The target is a probable dihydroxyacetone kinase regulator from Eubacteriales, or possibly one domain of it.

Target sequence: MDQKRELTKYLLLQSFKELMLKYPFKKITIQMIADGAGVIRSTFYNYFKDKYELLEYCVEDEIMSSAYELLDIDMELEAIKMIFVRLEKDKAFIKKAFEITGQNSFRGILSKAIGTMFYKMIKKHGLNISSDVSFLTEENIVAYYSLGLVSAIELWLLEHDKVCASEMFETYIYLMSNSVLDLMDYGINI

The starting design is a 64-residue minibinder: MPRLTRDQFRRVLARLRRLFREGGEGTRRAFRWMSDLVDEYGNPLLRRLVRALRNGTDDDDDDD

This is the structural model for those sequences.
């Protein structure tokens, strides 16, 4: 078992998370992360090429890992709920992470991770698309739902963070299962 | 409070066993996942999982 390698990654991740609560992401240096983990700077580069790769690892390990396990055993709704639960548990860190914008934004990293989840679900269950609209590809449908969930998470944690994860999950599932047109009793015009 | 069905419990247990057999990162993921499951489903699930993993059975402790 490679416990030393896993311990070192854990220490780097915990150092990074602690620093993110105290400093803007742009002001966190590799030296600061290494110092907090009790390792030299070159040790960081054995595991991650930069802070963005560490942030991506944080998303995969802290937010998505348990959801992927549930997904792999056909517990899809429980997998989605686990994402809300993990985000709530770390909401102070996640709120700081949403301040990371630009080319390697946190929204982008989270959207990619959630997109992997939706892609796995779609490949497993298939899509029944009765429309010949050319933009309705698997890739574009995954992107649509991934961006939608990330936006709901952002609204929740930045504007409504007193609402619990369970209620946010139920809200999301209800809105995903019902078109806005149906909720307005508008009828189908499409 | 949600509860796992017998079938869901067996699938969770089988997946945890696979993760522990992988060692290294698999073991870390297994403990992470067990922690998250306890937060969601409560300590009775933890006791069931630990007992089943130690005994190597799919035993469902009905006294929870």

The site is mostly helical. It presents acidic target residues (Glu6, Asp61, Glu62, Glu69, Asp72, Asp74), basic ones (Lys81, Arg86, Lys89) and nonpolar ones (Leu70, Ile73, Met75, Met82, Val85), and the binder meets it with two helices. All structures and binding changes here are computed, not measured in the lab.

The first variant changes binder glutamate 25 to aspartate. Glu25, in the second helix, rests against the target's Glu6 despite their like charges. The change is predicted to leave binding much as it was. Asp25 makes the same contact, so shortening the acid probably does little to ease any repulsion.

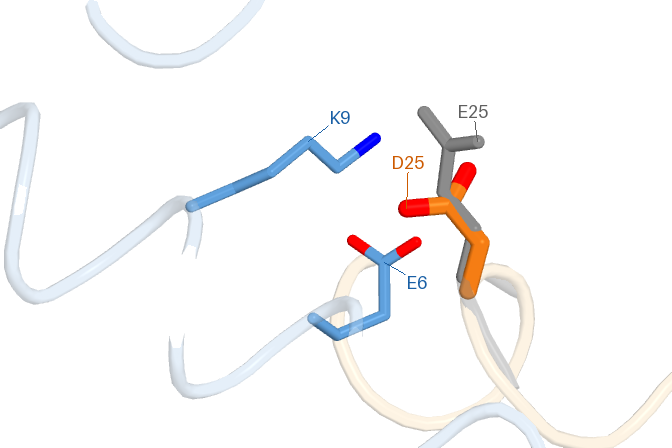
Glutamate 25 to aspartate near target Glu6 and Lys9, with the old side chain gray, the new one orange and target residues blue. The close-ups each come from a single predicted structure, whose polar contacts are dashed; the text counts only contacts that most of the models share.

Next comes arginine 32 to tyrosine, also in the binder's second helix. Arg32 forms a salt bridge with target Glu62 while lying close to the like-charged Arg86. This yields a binder expected to grip less firmly than the starting design. Tyr32 cannot be placed reliably, but losing the positive charge beside Glu62 is a plausible cause.

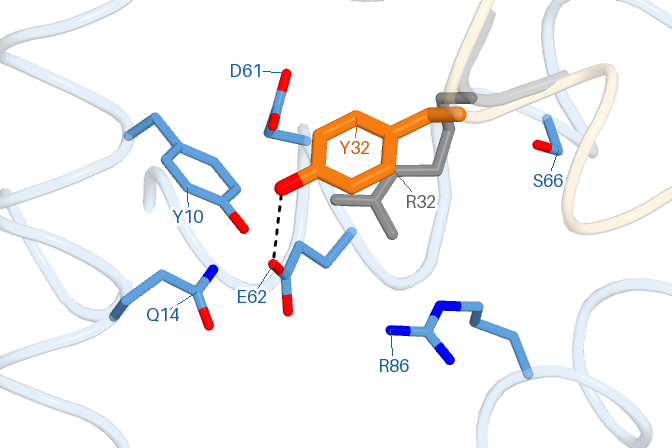
Arginine 32 to tyrosine, with target Asp61, Glu62, Ser66 and Arg86.

Farther along that helix, binder glutamate 40 changes to glutamine. Glu40 pairs with the target's Lys81. With this change, the modelled complex is about as stable as before. The new side chain's position is uncertain, but since glutamine is uncharged, the salt bridge appears to be worth little.

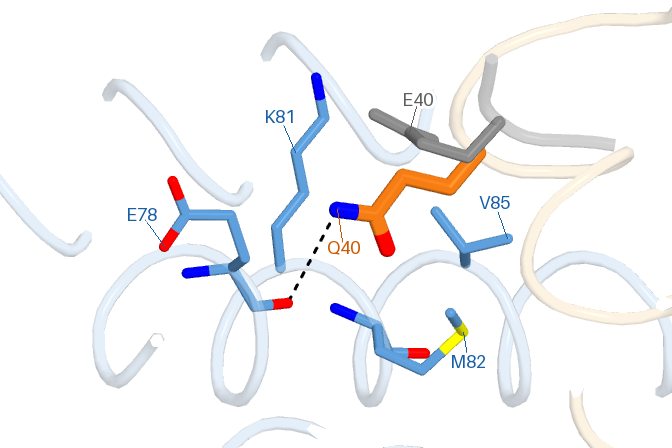
Glutamate 40 to glutamine, with target Glu78, Lys81, Met82 and Val85.

Another variant takes the same Lys81 partner, binder glutamate 40, to valine. The result is a tighter predicted binder, and it becomes the current lead. Val40 nestles against target Lys81, Met82 and Val85. Elsewhere, binder Arg32 gains a hydrogen bond to the backbone of target Asp61 and moves away from Arg86, while binder Leu19 slackens its contact with target Glu69. Because removing the charge alone made little difference, the benefit probably comes from fitting a nonpolar side chain to a nonpolar patch.

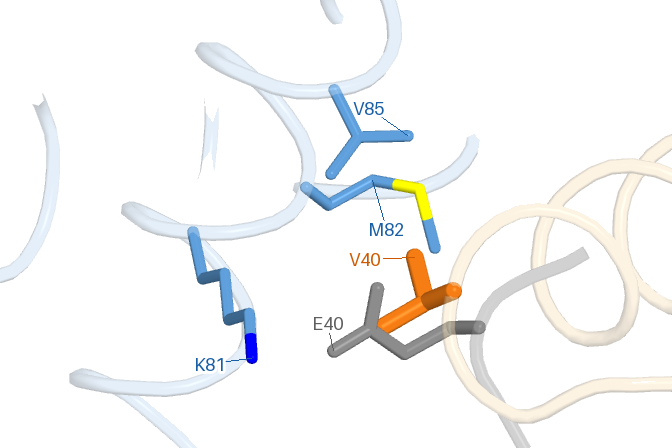
Glutamate 40 to valine, with target Lys81, Met82 and Val85.

At the binder's N-terminal loop, methionine 1 changes to tyrosine. The methionine only grazes target Lys81. With tyrosine in place, predicted binding rises, and the change joins Val40 in the current lead. Tyr1 makes no consistent contact with the target, so the contacts leave this gain unexplained.

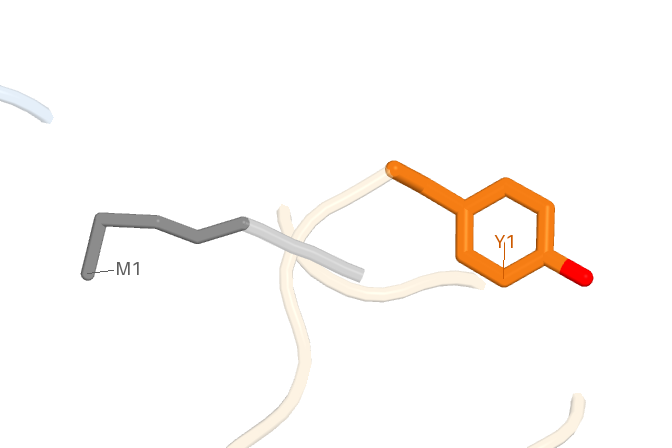
Methionine 1 to tyrosine, with the old binder laid onto the new pose and no target residue close enough to draw.

Beside it, binder proline 2 changes to aspartate. Pro2 likewise just brushes target Lys81. Introduced into the current lead, the change is roughly neutral for computed binding and is not kept. Asp2 forms a salt bridge with Lys81, and binder Tyr1 now touches target Leu77 and Phe169 and makes a backbone hydrogen bond to Lys81. Contacts from a flexible end may repay little more than the cost of holding it still.

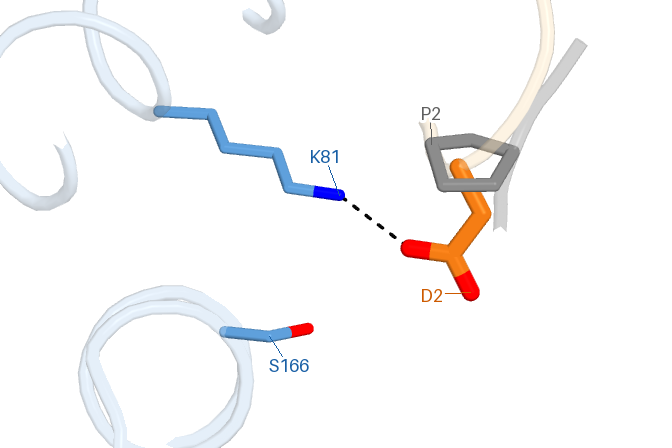
Proline 2 to aspartate, with target Lys81 and Ser166.

In the binder's first helix, arginine 15 changes to phenylalanine. Arg15 forms salt bridges with target Glu69 and Asp72 and lies against Asp72 and Ile73. The change greatly weakens predicted binding. No trustworthy pose emerges for Phe15. A ring could in principle cover Ile73, but it offers the neighboring acids no countercharge, which likely explains the loss.

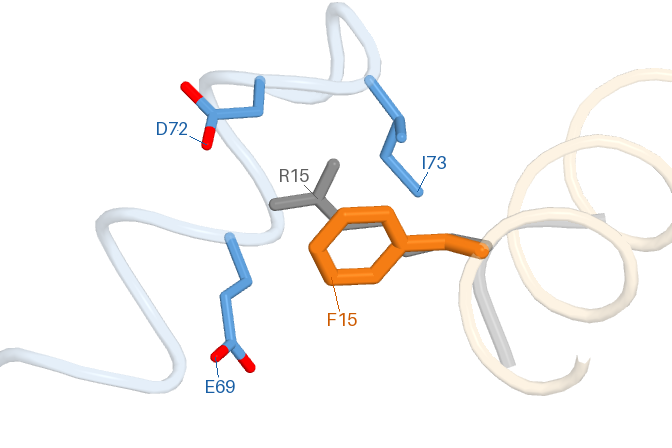
Arginine 15 to phenylalanine, with target Glu69, Asp72 and Ile73.

Binder glutamate 25 to aspartate returns, now alongside Tyr1 and Val40, with Glu25 still against target Glu6. The variant is expected to grip about as firmly as the current lead, which stays. Asp25 keeps the like-charge contact. Salt bridges from binder Arg32 to target Glu62 and from binder Asp39 to target Arg86 drop out, suggesting that neither pairing is essential.

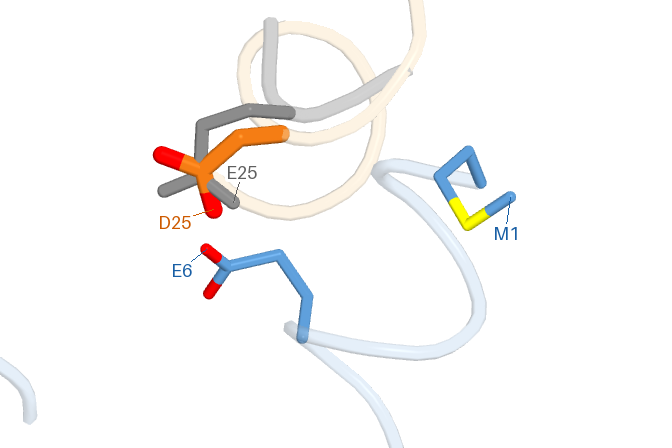
Glutamate 25 to aspartate, with target Met1 and Glu6.

Binder proline 2, at the edge of target Lys81, next changes to valine. The complex is predicted to be about as stable as before, and proline stays. Val2 touches Lys81 just as lightly, and the bridge from binder Arg32 to target Glu62 again disappears. With both an acid and a nonpolar residue tolerated, position 2 seems to contribute little.

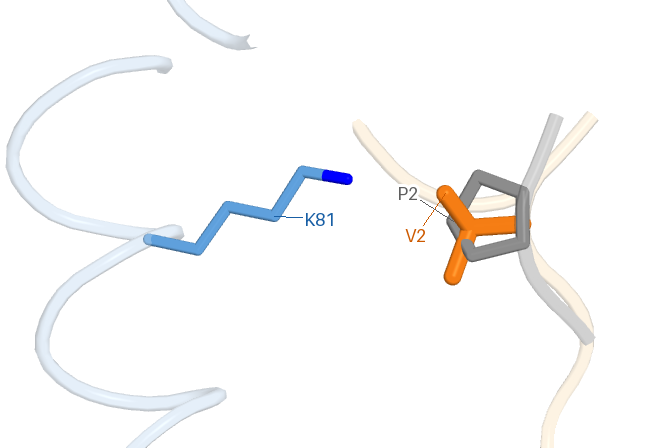
Proline 2 to valine, with target Lys81.

The next change is arginine 11 to tyrosine, in the binder's first helix. Arg11 hydrogen-bonds to the backbone of target Ile73 and Asp74, where a helix gives way to a loop, and leans on Ile73. The resulting binder is predicted to be far looser than the current lead. Tyr11 has no dependable placement. Arginine's long, flexible side chain can donate hydrogen bonds to neighboring backbone carbonyls at once, an arrangement that a rigid ring with one hydroxyl probably cannot reproduce.

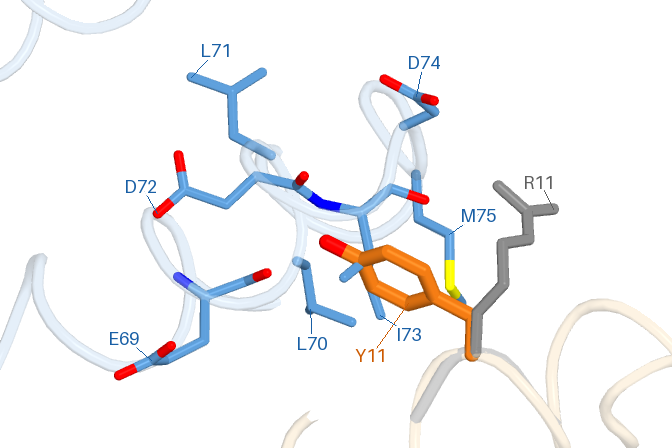
Arginine 11 to tyrosine, with the variant laid onto the earlier design's pose beside target residues Glu69 through Met75.

Binder arginine 32 now changes to glutamate. In the current lead, Arg32 forms salt bridges with target Asp61 and Glu62, hydrogen-bonds to the Asp61 backbone and rests on Glu62. With glutamate in place, computed binding falls. Glu32 loses these contacts and brings a negative charge near Asp61, while binder Arg15 stops packing against target Asp72. Together with the tyrosine variant, this suggests that the position needs a positive charge, even if its exact partner can shift.

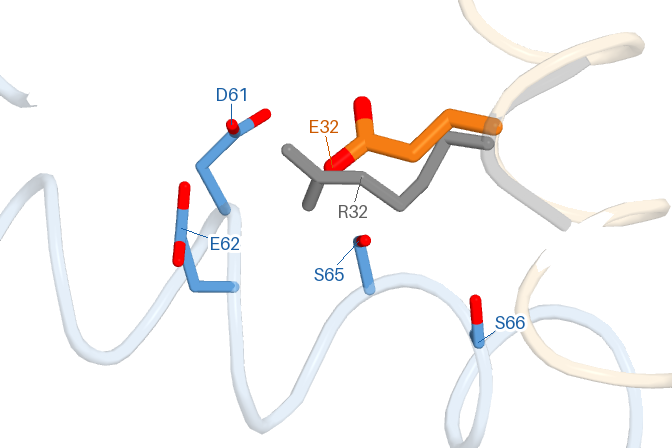
Arginine 32 to glutamate, with target Asp61, Glu62, Ser65 and Ser66.

Back in the first helix, binder leucine 19 changes to phenylalanine. Leu19 hardly reaches target Glu69. The change is about neutral for predicted binding and is not carried forward. Phe19 does pack against Glu69, and binder Phe19's neighbors adjust: Trp33 gains a hydrogen bond to the backbone of target Ser66, and Arg15 loses its packing on target Asp72. Binder Arg28 also gives up its salt bridges with target Glu6 and Asp61 to touch Gln3. The gains and losses may simply cancel.

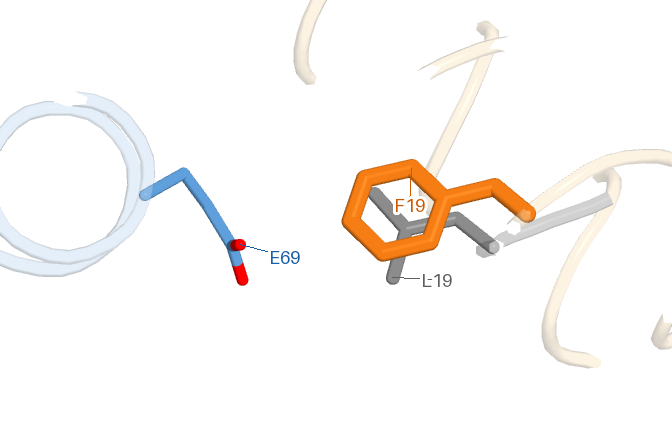
Leucine 19 to phenylalanine, with target Glu69.

In the second helix, binder arginine 28 changes to lysine. Arg28 bridges to target Glu6 and Asp61. The change leaves modelled binding essentially level, so arginine remains. Lys28 keeps the charge but finds no lasting partner, which implies that these particular salt bridges add little.

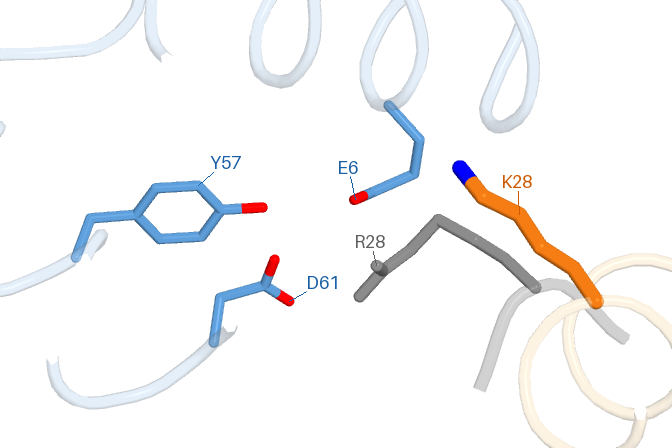
Arginine 28 to lysine, with target Glu6, Tyr57 and Asp61.

Binder tryptophan 33 then changes to phenylalanine. Trp33 lies in the middle of the interface, against target Ser66, Glu69, Leu70 and Ile73. This yields a binder predicted to grip far more firmly, and it becomes the current lead. Phe33 keeps Ser66, Glu69 and Leu70 but no longer reaches Ile73, and binder Glu25 stops packing against target Glu6. The smaller ring may let the helices seat more comfortably, though the contacts alone do not account for so large a gain.

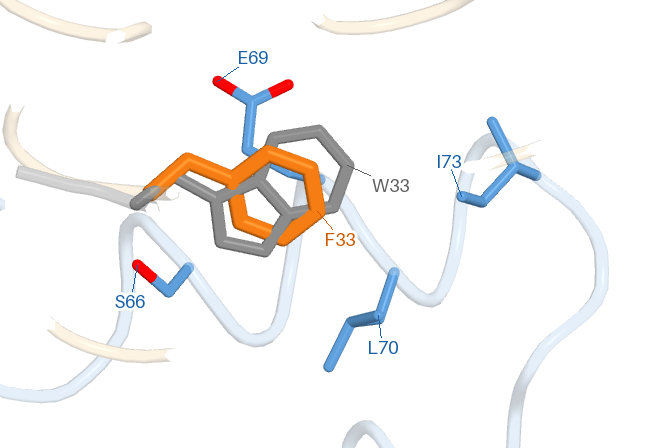
Tryptophan 33 to phenylalanine, with target Ser66, Glu69, Leu70 and Ile73.

On this background, binder glutamate 25 again changes to aspartate. Glu25 is still near target Glu6, though no longer pressed against it. The complex is expected to be about as stable as before, and glutamate stays. Asp25 remains near Glu6, and binder Val40 picks up contact with target Lys81. The length of this acid seems unimportant in every background tried.

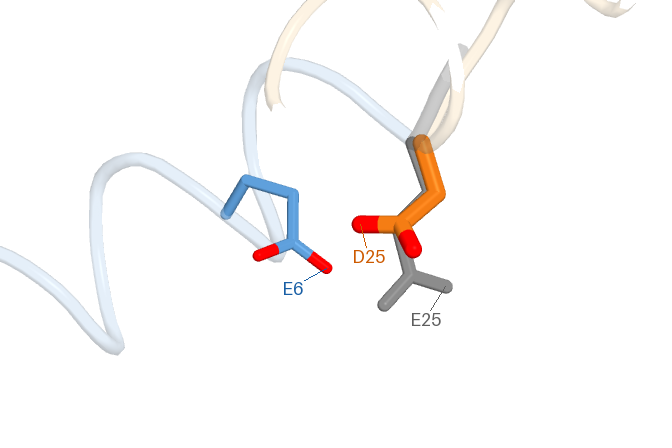
Glutamate 25 to aspartate in the Phe33 design, with target Glu6.

The best design overall combines methionine 1 to tyrosine, tryptophan 33 to phenylalanine and glutamate 40 to valine. It is predicted to bind far better than the start, and its modelled interface is confident.

Final sequence: YPRLTRDQFRRVLARLRRLFREGGEGTRRAFRFMSDLVDVYGNPLLRRLVRALRNGTDDDDDDD

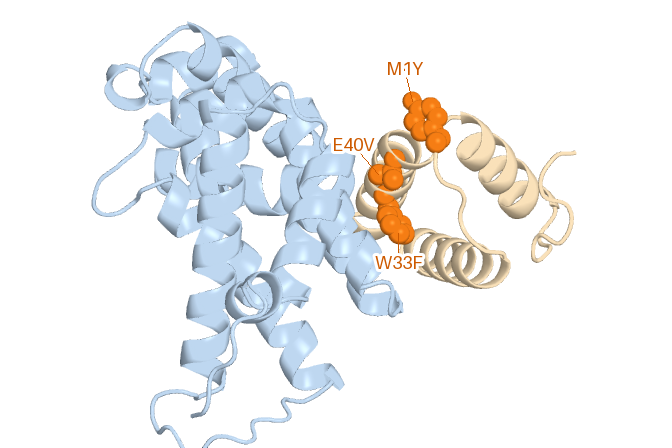
The whole final complex, with the target pale blue, the binder pale orange and the side chains that differ from the start as orange spheres.

Against this target, the predictions favor arginines along the acidic part of the site: binder Arg11 on the backbone of target Ile73 and Asp74, Arg15 between target Glu69 and Asp72, and Arg32 beside target Asp61 and Glu62. They also favor modestly sized nonpolar side chains, with phenylalanine rather than tryptophan at binder position 33, over target Ser66, Glu69 and Leu70, and valine at 40, on target Met82 and Val85. Tyrosine at binder position 1 is preferred for reasons that remain unclear. Binder Asp36 and Asp39 meet the target's basic Arg86 and Lys89 in the model but are untested, while positions 2, 19, 25 and 28 tolerate the changes tried. The predictions argue against the aromatic replacements tried at 11, 15 and 32, against an acid at 32, and against assuming that an extra contact means stronger binding.